Q: The target is 2-hydroxyhepta-2,4-diene-1,7-dioate isomerase from Rikenellaceae.

Target sequence: MKLIHIINSYNATDGVPRYYLKADTALLRNNDAFYVPEGVGRVVAEPHIVLRTSRLAKCVGERFASRCIDAVMAGVSFTQIDVLDEARCMGMPWDEAVGFDHSSALSLDMLSRDAMLEGATFMINDEVRARINIADMAFSVDRVVSRLSECMTLRIGDLIYLGAPKQFEVKIGDNYKVAIGDKVLLNFDIK

Starting minibinder: GLLRAFIPRARRILHDSLNDYGFQKGYLSEEQKQQRLANIVENLQWAYEDYLDAVREAREAGIQ

Computed backbone of the complex, before any changes:
């Protein structure tokens, strides 16, 4: 299982989806609390609509891409942003900044693929902080799936974190909720 | 041309998908093996349908 995180869904200028990969040890499941790492500086969060692949896919054209996705879930990715900034300044890899254990929260419940059209709402302490609408993406979801299948073999059960329009500084004591449509799929605490 | 683009794409589908299948088949049930092989065939069929659409669009635009 690979965790594929799209990084430019709301700021791409060339229409090309770009991504990074995490190992599946990065998953945070079951609404378990996110524990802020010590000694790493600031941590930021991004809410996501997450797609699950339903089949092997390689070099799939856009018009067939939706047949490769069977479910959507809610997600939150965490980035050690000061670690990331330092690595970028040094011209070094930044896998450490993004791919650490429990850095990608994922909802237990899933919805049918078409639920992504309802959009997502990210709440901190029950206050709406972001709305995610896939129509605002710089490229289609079908283009994301097709592009990824050109770059790699997509296996059954791979996860695509579609990206977020905004980042939020993580603060101990906050509660995070992510809803798709009217259904709250993630509800967990920052500790 | 369009045929020259399709042939390498079909070859990539087969090569990469059969390589992945060969690695995984020892861990798969017979039903899972059949599903993987059916997916590979379907990916080739989709690639061919995309090729036929590109040929039709080129004819309509006056491009070969």

A: All structures and outcomes here are a model's predictions, plausible but unverified by measurement.

Q: Which way does affinity move with leucine in place of the binder's Asp16?

A: Downward, in the prediction. Aspartate forms a salt bridge with target Lys58. Leucine rests against target Leu56, Lys58 and Thr153, but this packing apparently cannot replace the charge pair.

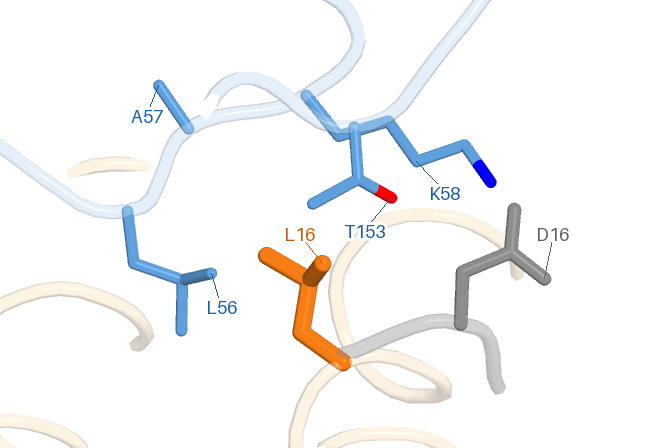
Leucine (orange) in place of Asp16 (gray, overlaid), with target Leu56, Lys58 and Thr153 (blue). These views use one predicted model apiece and draw its polar contacts as dashes; the text goes by what most predictions agree on, which may be fewer bonds.

Q: What would you expect from methionine in place of Gln24 together with glutamate in place of Asn39?

A: Probably stronger binding, and the pair becomes the reference. Methionine lies against target Arg155, as glutamine does. Glutamate keeps asparagine's contacts with target Arg55 and Leu56 and adds a backbone hydrogen bond with Arg55, while binder Ile40 now meets Leu56. Neither substitution can take the credit alone.

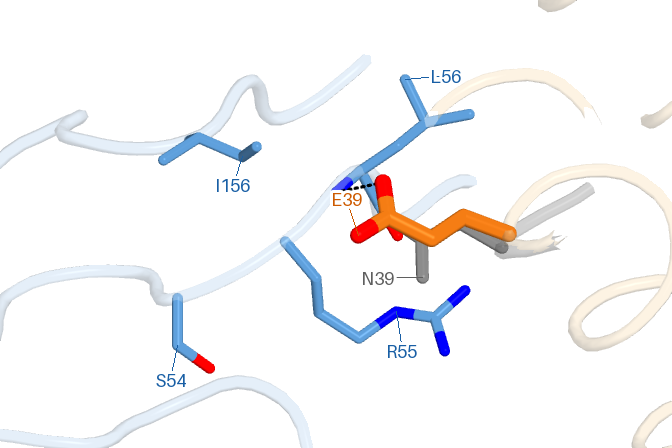
Glutamate in place of Asn39, with target Arg55 and Leu56.

Q: Is glutamate in place of Arg12 a gain-of-affinity substitution?

A: No, it reduces predicted affinity. Arginine sits near the like charge of target Lys58, and glutamate turns that into a salt bridge. However, arginine's salt bridge to target Glu150 and hydrogen bond to its backbone disappear, and they seem to matter more.

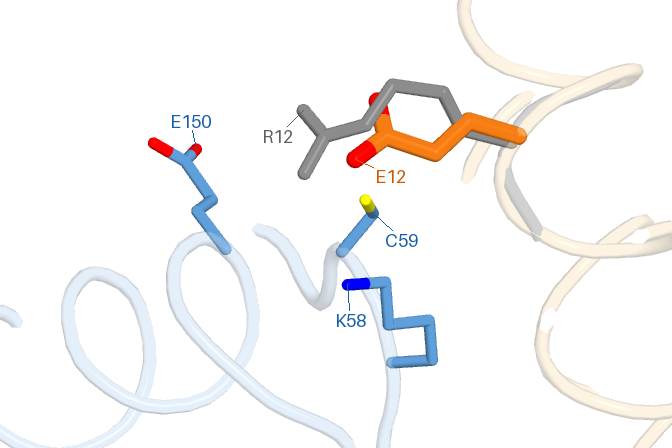
Glutamate in place of Arg12, with target Lys58, Cys59 and Glu150.

Q: What does leucine in place of Asp50 do to affinity?

A: It sharply reduces the computed affinity. In the reference, aspartate lies against target Phe64. Leucine might seem a natural partner for that ring, yet the model finds no reliable binding arrangement, leaving no new contacts to interpret.

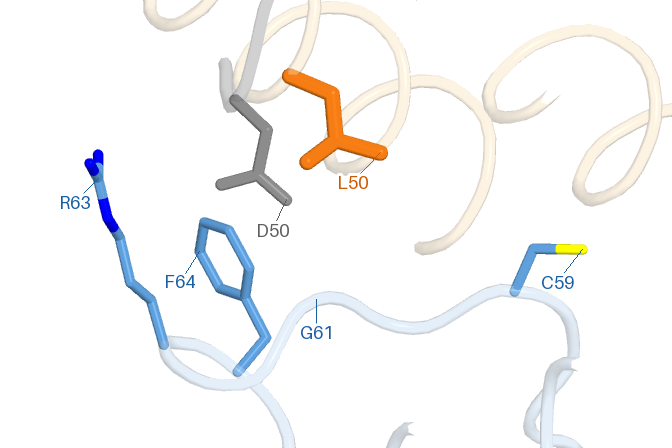
Leucine in place of Asp50, laid onto the earlier pose, with target Arg63 and Phe64.

Q: Would lysine in place of Glu39 help or hurt the interaction?

A: Hurt, according to the model. Lysine keeps the backbone hydrogen bond with target Arg55 but brings a positive charge beside it, and loses glutamate's packing and hydrogen bond with target Leu56. Both changes plausibly contribute.

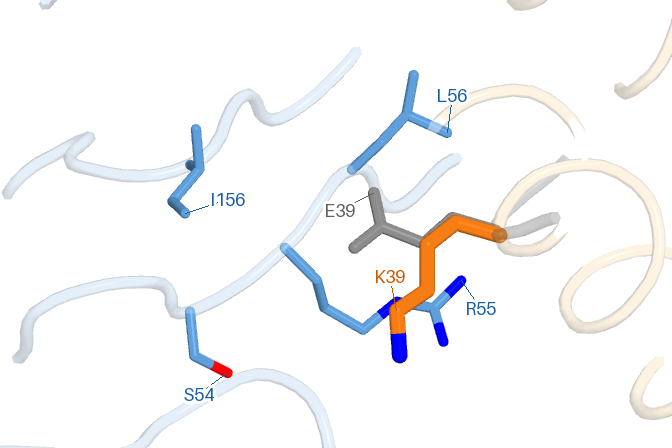
Lysine in place of Glu39, with target Arg55 and Leu56.

Q: Where does affinity go with asparagine in place of Trp46?

A: Steeply downward, as modelled. Tryptophan, on the second helix, covers target Arg55, Val60, Phe64, Arg67 and Cys68. With asparagine the binder has no dependable placement, probably because a small polar side chain cannot fill that space.

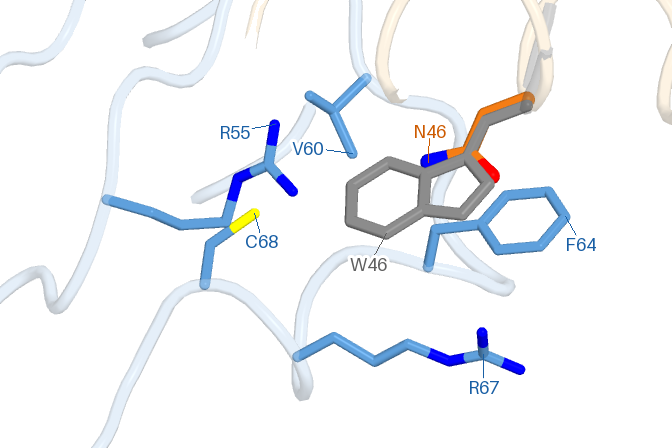
Asparagine in place of Trp46, laid onto the earlier pose, with target Val60, Phe64 and Arg67.

Q: What would you expect glutamine in place of Asp50 to do?

A: Probably weaken binding greatly. Again no convincing complex emerges, so polarity alone is not enough beside target Phe64. Both replacements remove a negative charge that pairs with target Arg63 in the starting design, though that bridge is absent in this reference, making the explanation tentative.

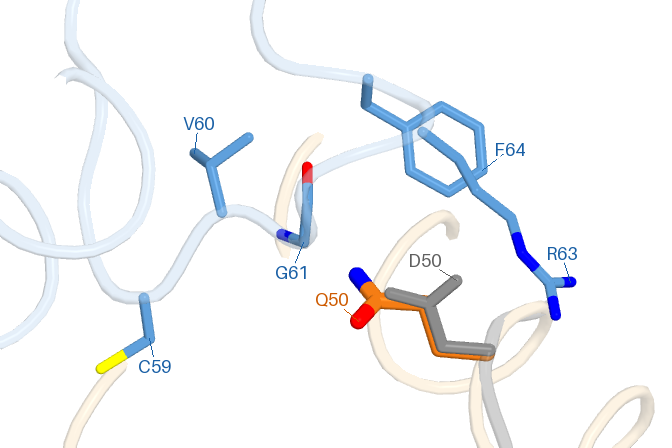
Glutamine in place of Asp50, laid onto the earlier pose, with target Arg63 and Phe64.

Q: Does methionine in place of Phe23 gain affinity?

A: No, predicted affinity is about unchanged, and phenylalanine stays. Either side chain only grazes target Arg155, so there seems little to gain or lose.

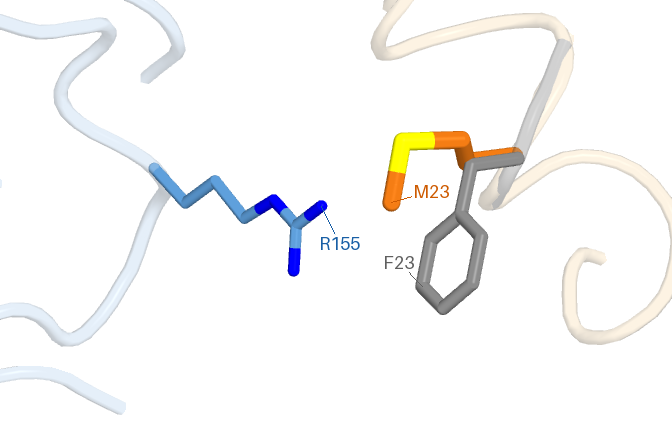
Methionine in place of Phe23, with target Arg155.

Q: What does tyrosine in place of Arg36 do to affinity?

A: It raises the predicted affinity, giving a new reference. Both residues rest on target Leu56, but tyrosine removes a positive charge near target Arg155. That relief probably outweighs binder Glu39 losing its packing against Leu56.

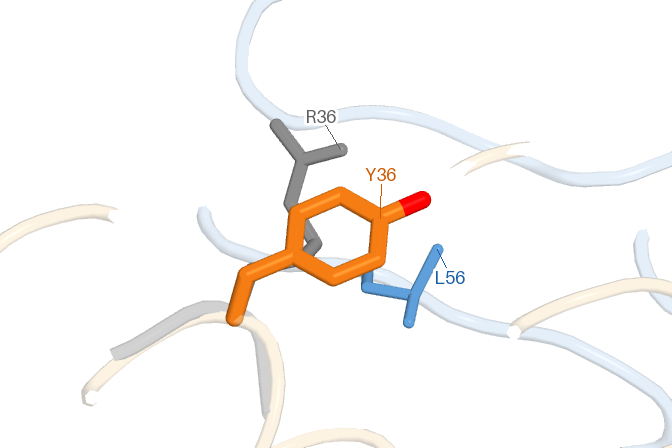
Tyrosine in place of Arg36, with target Leu56.

Q: Would aspartate in place of Trp46 help or hurt?

A: Hurt, the model suggests. Aspartate still touches target Phe64 and forms a salt bridge with target Arg67, as binder Glu42 now does too. But tryptophan's broad coverage goes, along with the bridge from binder Arg12 to target Glu150. The new charge pairs appear insufficient compensation.

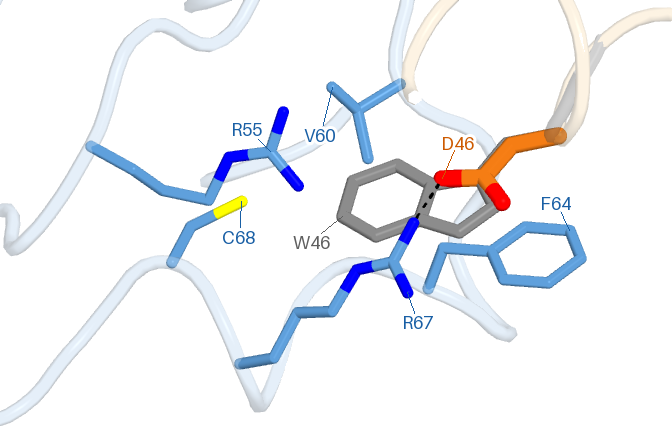
Aspartate in place of Trp46, with target Val60, Phe64 and Arg67.

Q: Which way does affinity move with tryptophan in place of Glu42?

A: Downward, by prediction. Glutamate makes a salt bridge with target Arg55, which tryptophan hardly reaches. Binder Arg9 and Arg12 also lose their bridges to target Glu150, so the cost may extend across the interface.

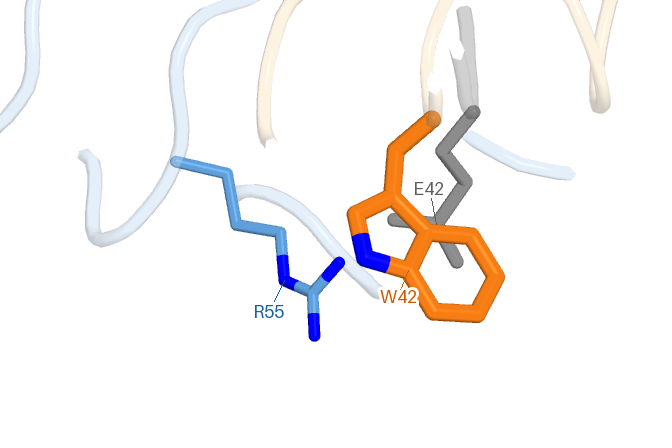
Tryptophan in place of Glu42, with target Arg55.

Q: What would you expect from alanine in place of Ser17?

A: Probably no real change in binding, so serine remains. It only brushes target Leu56 and Lys58. Alanine settles against Leu56, apparently too small an addition to matter.

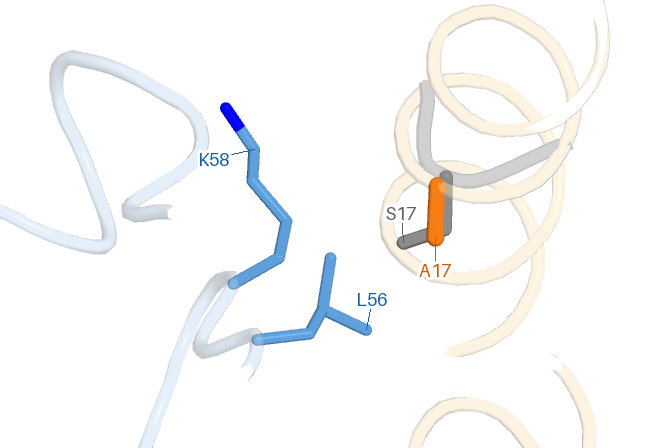
Alanine in place of Ser17, with target Leu56 and Lys58.

Q: With Tyr36 now present, is asparagine in place of Trp46 a gain?

A: No, it reduces computed affinity. This time a complex is modelled, and of tryptophan's partners asparagine keeps only target Phe64. Binder Ile40 and Glu49 lose packing too, and a new bridge from binder Glu42 to target Arg67 does not seem to compensate.

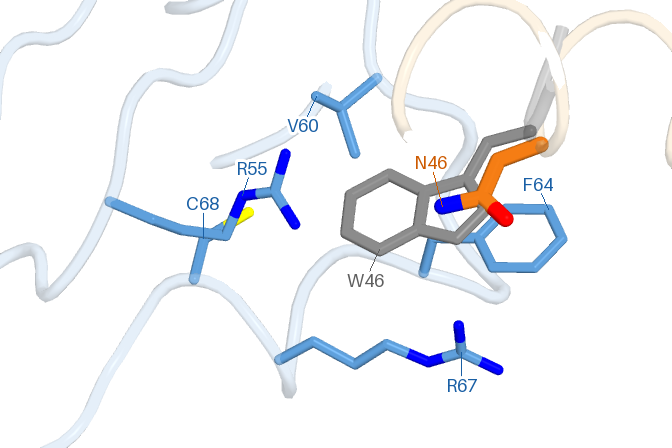
Asparagine in place of Trp46, with target Val60, Phe64 and Arg67.

Q: What do histidine in place of Arg9 and glutamate in place of Met24 do together?

A: They greatly reduce predicted affinity. Glutamate adds a salt bridge to the packing on target Arg155. Histidine still touches target Cys59 but lacks arginine's hydrogen bond to its backbone and bridge to target Glu150, and binder Arg12 loses its Glu150 bridge too. Those losses are the likely cause, though the substitutions are not separated.

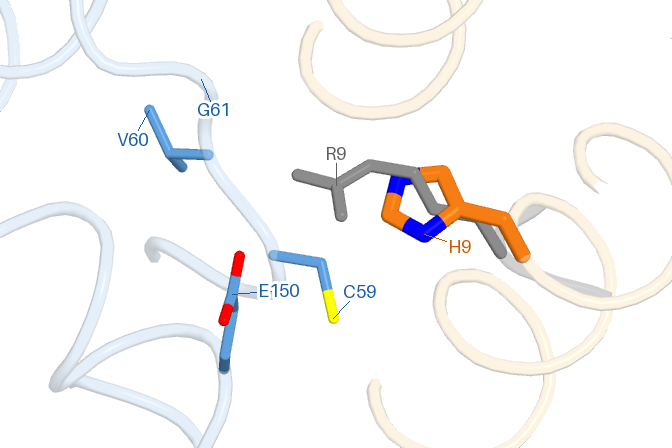
Histidine in place of Arg9, with target Cys59 and Glu150.

Q: Would threonine in place of Ser17 help or hurt?

A: Help, in the model, and it becomes the reference. Threonine's extra methyl group probably lets it pack against both target Leu56 and Lys58, which serine skims, and binder Glu39 regains its packing on Leu56. Binder Asn43 shifts its hydrogen bond from target Arg55 to the Lys58 backbone, but it also does so with alanine, so that is unlikely to explain the gain.

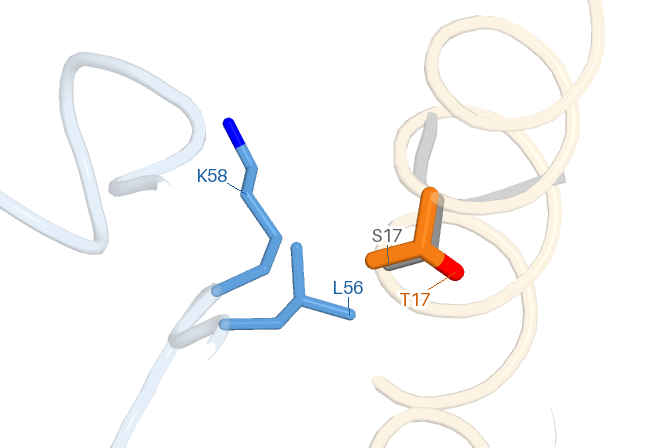
Threonine in place of Ser17, with target Leu56 and Lys58.

Q: Which design is best overall?

A: The one carrying Thr17, Met24, Tyr36 and Glu39, predicted to bind far better than the start, with a confidently modelled interface.

Final sequence: GLLRAFIPRARRILHDTLNDYGFMKGYLSEEQKQQYLAEIVENLQWAYEDYLDAVREAREAGIQ

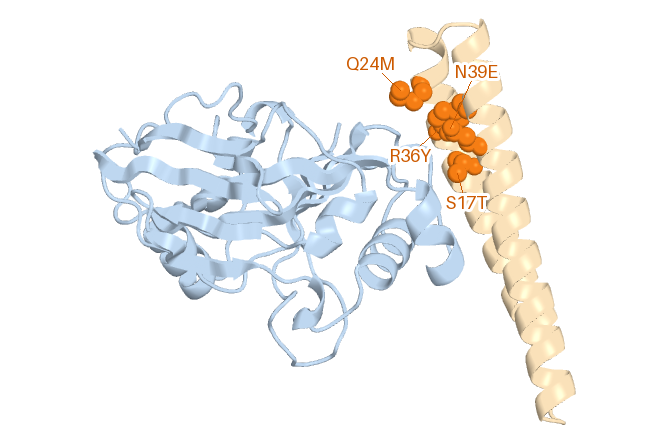
The final complex, target pale blue and binder pale orange, with changed side chains as orange spheres.

Q: What does this target want from a binder?

A: The predictions favor a large aromatic anchor, Trp46, over the target patch around Val60 and Phe64. They also favor close packing around target Leu56 from binder Thr17, Tyr36, Glu39 and Ile40.

Charges should complement a mostly positive site: binder Asp16 faces target Lys58, Asp20 faces Arg155, Glu42 faces Arg55, and Asp50 and Asp53 face Arg63. The exception is target Glu150, which favors the binder's arginines at 9 and 12.

The predictions argue against small polar residues at binder position 46, positive charges at 36 or 39, replacing Asp50 with leucine or glutamine, and trading the salt bridges at 16 or 42 for hydrophobic side chains.